# Nanobody mutations against a Bacillaceae DUF1798 family protein

Target, a DUF1798 family protein from Bacillaceae: MSKTEALALTEQMLKLLDEINDLYEEVRATKKECDFTNEVEPFAKKADELTDSWQQRIEAVIQNEQGHFTGERHVGQVVENIRQLSVQAFYWSTSYSRFKGYLQSTQFLLKTMERQLKESE

Starting nanobody, numbered sequentially rather than by an antibody scheme: QVQLQESGGGLVQPGGSLRLSCTASESLSNFYFMGWYRQISGKERELVARIWIGNGDTDYSDSVKGRFTITRDNTKNTVYLQMNSLKRGDTAVYYCNAGRRDGSDFSEIWGQGTQVTVSS

The two are predicted to dock like this:
Amino acid sequence: MSKTEALALTEQMLKLLDEINDLYEEVRATKKECDFTNEVEPFAKKADELTDSWQQRIEAVIQNEQGHFTGERHVGQVVENIRQLSVQAFYWSTSYSRFKGYLQSTQFLLKTMERQLKESE
Amino acid sequence: QVQLQESGGGLVQPGGSLRLSCTASESLSNFYFMGWYRQISGKERELVARIWIGNGDTDYSDSVKGRFTITRDNTKNTVYLQMNSLKRGDTAVYYCNAGRRDGSDFSEIWGQGTQVTVSS
Repeated sequence: MSKTEALALTEQMLKLLDEINDLYEEVRATKKECDFTNEVEPFAKKADELTDSWQQRIEAVIQNEQGHFTGERHVGQVVENIRQLSVQAFYWSTSYSRFKGYLQSTQFLLKTMERQLKESE
Repeated sequence: QVQLQESGGGLVQPGGSLRLSCTASESLSNFYFMGWYRQISGKERELVARIWIGNGDTDYSDSVKGRFTITRDNTKNTVYLQMNSLKRGDTAVYYCNAGRRDGSDFSEIWGQGTQVTVSS
């Protein structure tokens, strides 16, 4: 039950990263000046809520695995990266290479955790 | 209400330096970013520099790269803009800007602006 919920949330986090990437590519291509209150903040709030739920579930799984689940030290990094990326995506001036680097590393960490959750059956 | 207090503007000769300060009325950890925009007379407001509070990443406009540096002091809730090698084209009103991350007061916040004039 807890692993099933953690896996579902991890997959939702991966979908969120795809949405963040698509948003950034559009904002960068158009140089749109996004409105913080009506565009940035609602998106960032939704991202934070999903990320908080994911963190709660993944940490519960990690405690129950008694050291067999690698990635505990990376959970905080995923959370901080998502919170940062979900706002940075609205700013066309954000460095492309740094943004893509954080996005790809976060995606890698989430895919690694997804694989571990699936393997534990 | 969260407020941003700017200081450090003034008159300076070409080639000179100024340091702007922007102090927030609360912890910097409550923000996604802080930074500076400027408005040159007759033009649209434009980004100068931004610092991302979570990881310290910085963005600069091309017109100021290599001359301006944005830094922060978390203990003073303050962001600084060190402006070196100032040019007449840097004359503008400089506005501190922040995006607040706290759930009860989702706002983009602007300072009142401080004038920087580069003239001989």

All structures and binding outcomes here are computed, not measured.

## Thr58Ile

Thr58Ile seems to enhance predicted affinity over the starting design, and this mutant becomes the reference. In the binder's CDR2, Thr58 only grazes target Arg98, and Ile58 has no lasting target contact. Nearby, binder Asn55 shifts its packing from target Gln84 to Tyr102, while binder Tyr32 leaves target Phe36. The benefit may be indirect, through the way the loop sits.

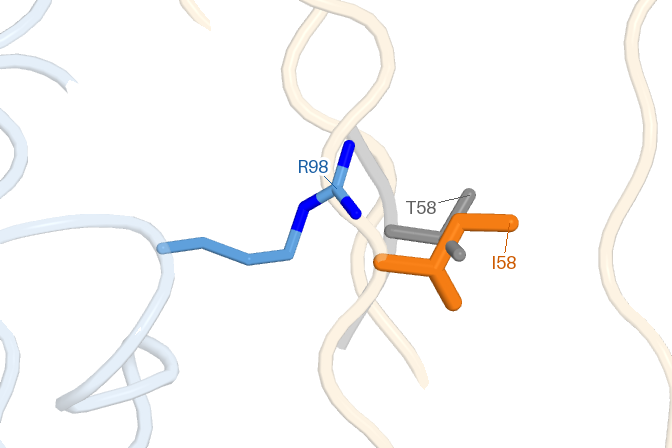
Thr58Ile, with the old side chain in gray, the new one in orange and target Arg98 in blue. Here and below, any dashes link polar atoms that lie close in one sampled model; some don't hold up in repeat predictions, and the text doesn't count them.

## Asp57Tyr

In the Asp57Tyr variant, the binder's modelled hold on the target is weaker. Asp57, in CDR2, forms a salt bridge with target Arg98 and a hydrogen bond to target Gln88. Tyrosine loses both, instead lying against target Thr94, Ser95 and Arg98 and bonding to the Ser95 backbone. The broader contact apparently cannot replace the charge pair and its neighboring hydrogen bond.

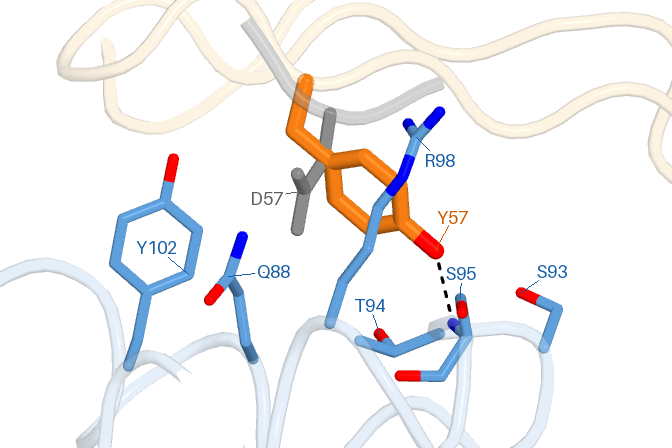
Asp57Tyr among target Gln88, Thr94, Ser95 and Arg98.

## Ser104Arg/Ser107Thr

The binder carrying Ser104Arg/Ser107Thr underperforms the reference in predicted binding. In CDR3, the backbone hydrogen bond from Ser104 to target Lys45 gives way to a glancing contact, and position 107 stays at the fringe of target Phe36. New links from binder Asp59 to target Ser93 and binder Asp105 to target Lys45 do not appear to compensate. Neither mutation can be blamed alone.

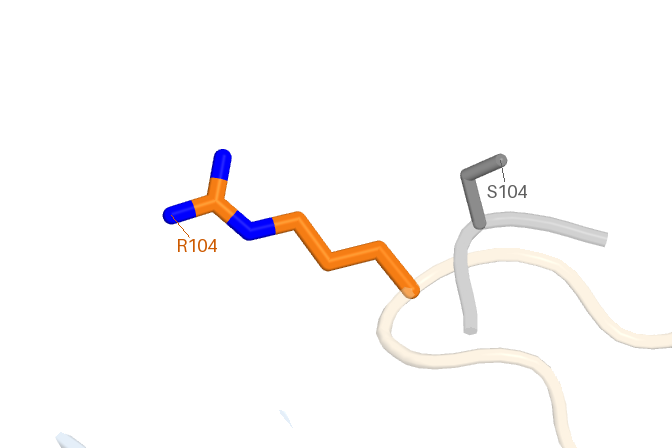
Ser104Arg, with no target residue close enough to draw.

## Phe33Pro/Arg101His

Against the reference, Phe33Pro/Arg101His is predicted to lose heavily on binding. Phe33, in CDR1, rests against target Phe36 and Tyr91, aromatic packing that proline does not reproduce. In CDR3, His101 escapes the like charge of target Arg83 and hydrogen-bonds to target Asp48, but forfeits arginine's salt bridge to target Glu80. The missing ring, proline's constrained backbone and the lost charge could each contribute.

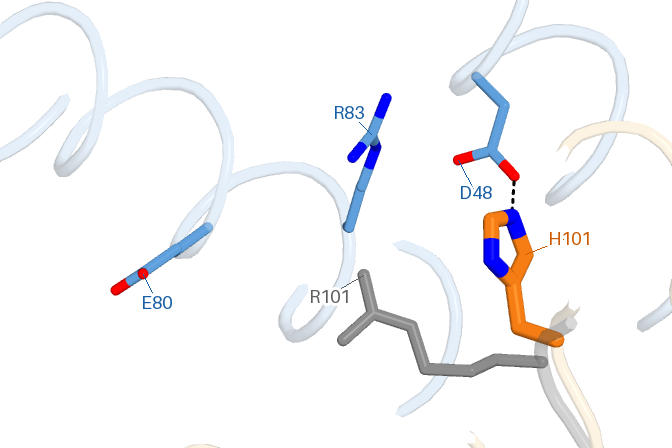
Arg101His with target Asp48, Glu80 and Arg83.

## Asp105Gly

Carrying Asp105Gly, the binder is expected to bind worse than the reference. Asp105, in CDR3, sits near target Glu41, so removing its negative charge might look helpful, and the contacts do not explain the loss. Glycine only brushes Glu41 and may leave the loop too flexible.

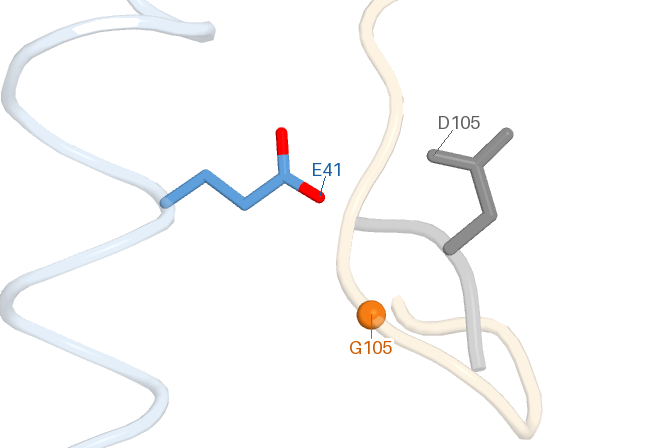
Asp105Gly beside target Glu41.

## Gly99Val/Ser104Arg

Gly99Val/Ser104Arg is expected to raise affinity for the target, and both CDR3 mutations join Thr58Ile in the reference. Val99 puts a hydrophobic side chain against target Phe36, which glycine hardly reaches. Arg104 trades the backbone bond to target Lys45 for salt bridges with Asp48 and Asp52, an acidic pair one helical turn apart.

Binder Trp52 and Asp59 also gain contact with target Thr94, and Asp59 bonds to target Ser93, while binder Phe106 leaves target Glu41. Both mutations make chemical sense, but their shares are unknown. Arg104 forms no such bridges when paired with Ser107Thr, so its placement seems to depend on the rest of the loop.

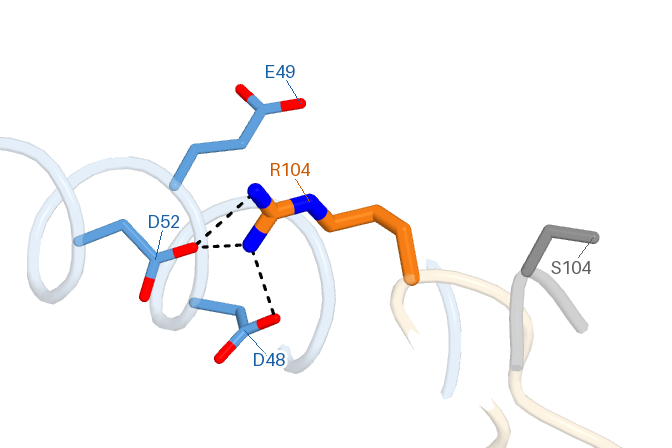
Ser104Arg near target Asp48, Glu49 and Asp52, with the old binder laid onto the new pose.

## Phe106Leu/Ser107Thr

Phe106Leu/Ser107Thr seems to diminish computed affinity. Phe106 in CDR3 lies along target Ala44, Lys45 and Asp48; the smaller leucine keeps Ala44 and meets Phe36. Thr107, like serine, only skims target Phe36. Binder Trp52 and Asp59 lose target Thr94, although binder Asp105 pairs with target Lys45. Reduced coverage of the helix may matter, but Ser107Thr is also common to this loss and an earlier one.

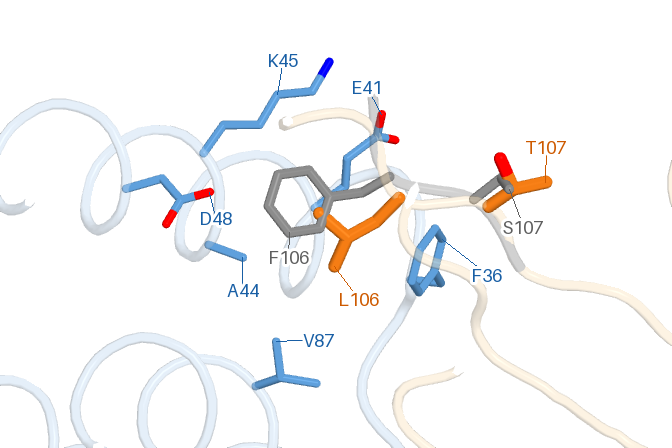
Phe106Leu/Ser107Thr with target Phe36, Ala44, Lys45 and Asp48.

## Asp57Thr

In the Asp57Thr variant, the predicted hold on the target is weaker. Threonine hydrogen-bonds to target Arg98 but gives up the salt bridge and the bond to target Gln88, and the binder's contacts with target Thr94 lapse. Since a small and a large neutral side chain both fall short, the negative charge is probably what suits this position.

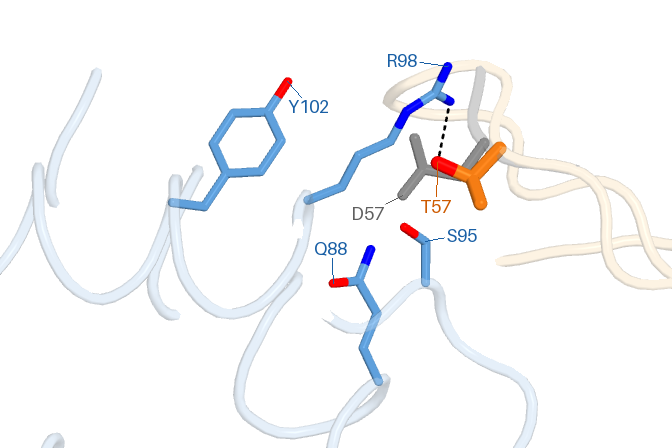
Asp57Thr with target Gln88, Ser95, Arg98 and Tyr102.

## Arg104Tyr/Glu108Gly

The mutant carrying Arg104Tyr/Glu108Gly underperforms the reference in modelled binding. Tyr104 covers target Asp48, Glu49 and Asp52 and hydrogen-bonds to Asp52, but offers this acidic patch no opposite charge. Further along CDR3, Gly108 loses most of glutamate's contact with target Phe36. Either change could account for the decline.

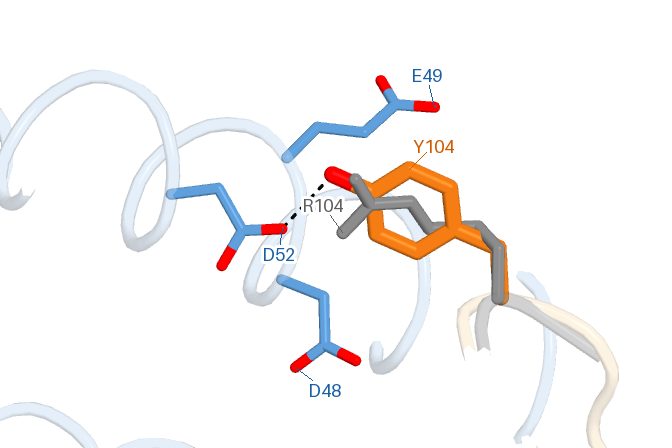
Arg104Tyr facing target Asp48, Glu49 and Asp52.

## Arg101Trp

Against the reference, Arg101Trp likely loses on predicted binding. In the current reference, Arg101 forms a salt bridge with target Asp48 and leans on target Arg83 despite their like charges. Tryptophan merely rests against Asp48, and binder Phe106 slips from that residue toward target Glu41. The salt bridge appears to be worth more than relief from the repulsion, though the added bulk may also hurt.

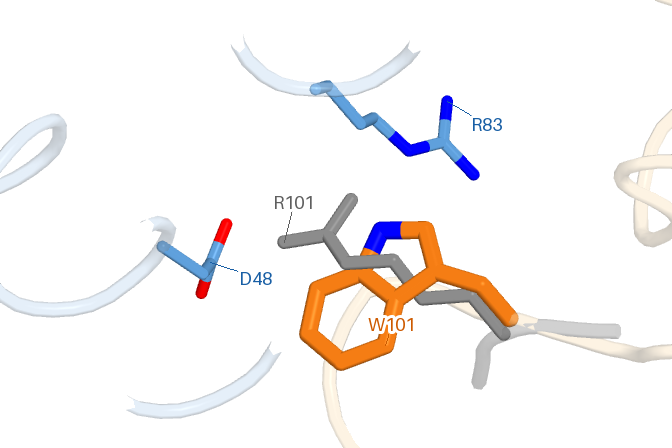
Arg101Trp with target Asp48 and Arg83.

## Arg104Lys

Carrying Arg104Lys, the binder is predicted to bind about like the reference, which keeps arginine. Lysine makes neither salt bridge to target Asp48 and Asp52 and only grazes target Lys45. Elsewhere, binder Asn55 gains a backbone hydrogen bond with target Arg98, and binder Phe106 meets target Glu41. The two bridges thus look dispensable: a positive charge in the vicinity may suffice, or the new contacts may compensate.

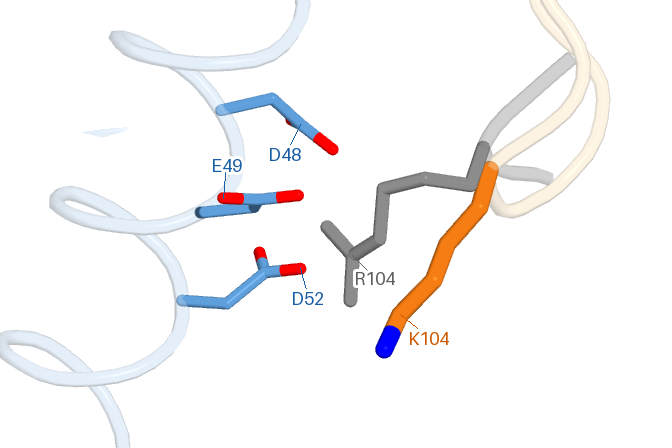
Arg104Lys with target Asp48, Glu49 and Asp52.

## Tyr32Gln

Tyr32Gln is expected to leave affinity about intact and is not carried forward. Glutamine preserves this CDR1 position's contact with target Val87 and adds hydrogen bonds to target Gln84 and the Arg83 backbone. Meanwhile, CDR2 loses its packing against target Thr94 and Tyr102. Gains and losses may cancel, and hydrogen bonds that replace bonds to water often add little.

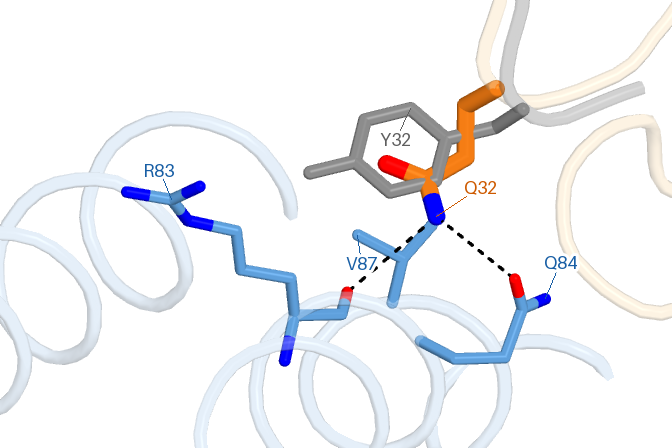
Tyr32Gln beside target Arg83, Gln84 and Val87.

## Gly54Val

Gly54Val seems to leave predicted affinity intact, so the reference stands. Valine turns a marginal CDR2 contact with target Gln84 into packing, and binder Tyr32 joins it there. However, binder Asn55 leaves target Tyr102, and binder Asp57 loses its hydrogen bond to target Gln88. This looks like an even exchange.

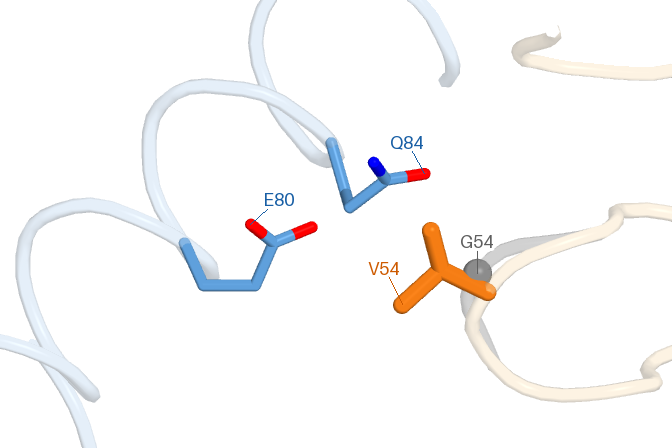
Gly54Val near target Glu80 and Gln84.

## Glu108Arg

In the Glu108Arg variant, the binder's computed hold on the target is far weaker. Both side chains lie against target Phe36, so the local contact does not explain the drop. Binder Arg101, however, leaves target Asp48 and Arg83 and pairs with Glu80. Reversing a charge in an arginine-rich CDR3 may rearrange the loop.

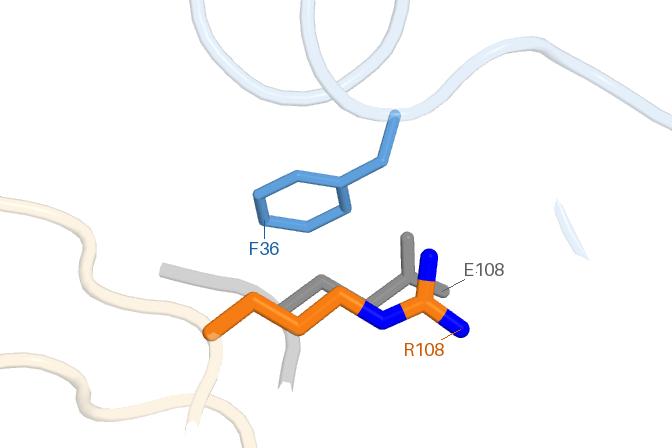
Glu108Arg beside target Phe36.

## Arg100His/Phe106Leu

The binder carrying Arg100His/Phe106Leu roughly matches the reference in predicted binding, and neither mutation is kept. Position 100 in CDR3 does not steadily engage the target with either side chain. Leu106 retains only target Ala44, while binder Asp105 gains a salt bridge to target Lys45. Leucine is tolerable in this setting, which casts more suspicion on Ser107Thr in the earlier pairing without isolating it.

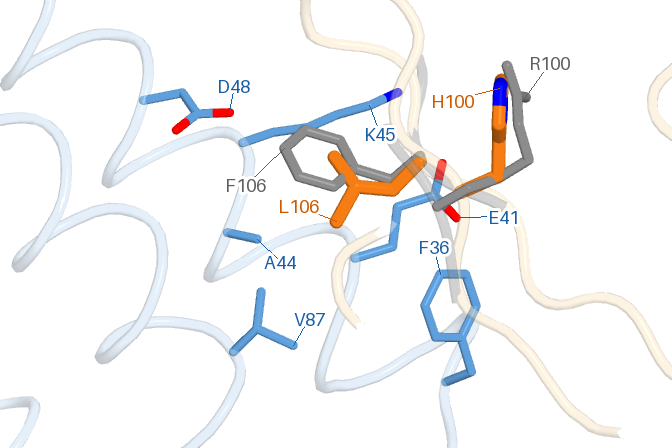
Arg100His/Phe106Leu with target Phe36, Ala44, Lys45 and Asp48.

## Arg100His/Asp105Ile

Against the reference, Arg100His/Asp105Ile likely ties on modelled binding, and the reference is unchanged. Neither CDR3 position holds a persistent target contact before or after. Tolerance of isoleucine fits the idea that Asp105Gly suffers from flexibility rather than lost charge, although the surrounding sequence differs.

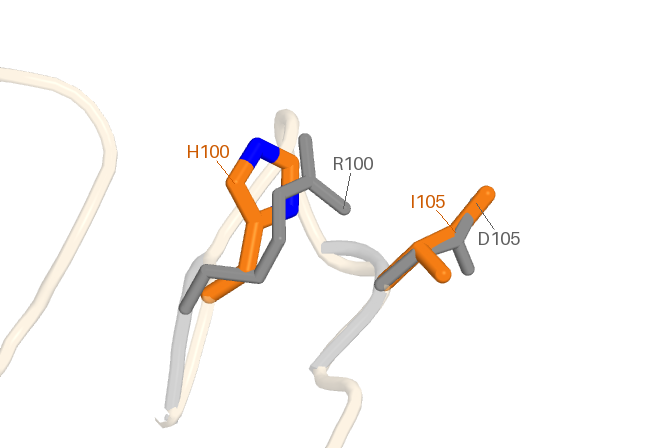
Arg100His/Asp105Ile, with no target residue near enough to show.

## Phe33Trp

Carrying Phe33Trp, the binder is predicted to bind far worse than the reference. Tryptophan still meets target Tyr91, but neighboring CDR2 loosens: Arg50 loses its hydrogen bond to target Ser93, Trp52 leaves target Thr94, and Asn55 leaves target Tyr102. The larger ring system plausibly crowds this region, at a cost that new CDR3 contacts with target Phe36, Thr37 and Asp52 do not repay.

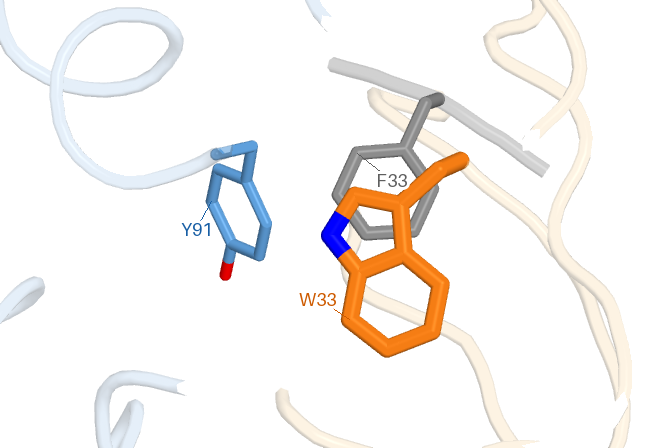
Phe33Trp against target Tyr91.

## Thr58Ile/Gly99Val/Ser104Arg

The best design overall carries Thr58Ile/Gly99Val/Ser104Arg. It is predicted to bind far better than the starting nanobody, and its interface is modelled with confidence.

Final sequence: QVQLQESGGGLVQPGGSLRLSCTASESLSNFYFMGWYRQISGKERELVARIWIGNGDIDYSDSVKGRFTITRDNTKNTVYLQMNSLKRGDTAVYYCNAVRRDGRDFSEIWGQGTQVTVSS

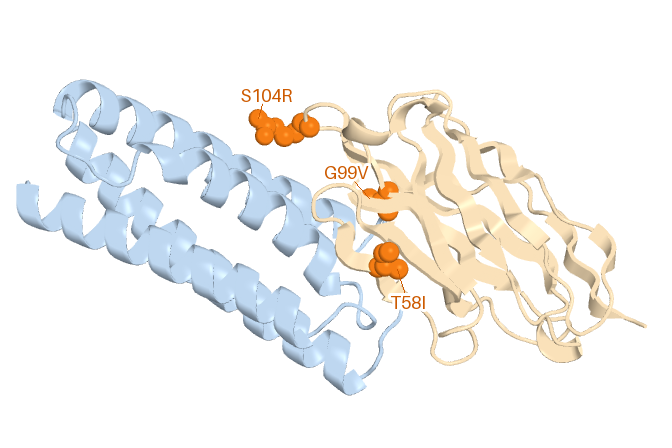
The final complex, with the target in pale blue, the binder in pale orange and the Thr58Ile/Gly99Val/Ser104Arg side chains as orange spheres.

The predictions favor a closely fitted aromatic cluster around target Tyr91. Binder Phe33 and Trp52 supply the rings, Trp52 extends to target Val87, Gln88 and Thr94, and binder Arg50 and Asp59 hydrogen-bond to target Ser93. Beside this cluster, binder position 57 does best with aspartate facing target Arg98, and isoleucine is preferred to threonine at 58 despite making no steady contact.

In CDR3, the favored arrangement sets Val99 and Glu108 against target Phe36, Phe106 along the helix at target Ala44, and positive side chains toward the target's acidic Asp48 and Asp52 patch: arginine at 101, and arginine or lysine at 104. Binder positions 32, 54, 100, 105 and 106 each accept a substitution, some only tested in pairs, without predicted gain.

The predictions argue most strongly against enlarging Phe33, reversing the charge of Glu108 and combining Phe33Pro with Arg101His. They also disfavor neutral replacements for Asp57, tryptophan at 101, glycine at 105, Arg104Tyr/Glu108Gly and both pairs containing Ser107Thr. A new contact is best judged by what it displaces elsewhere in the interface.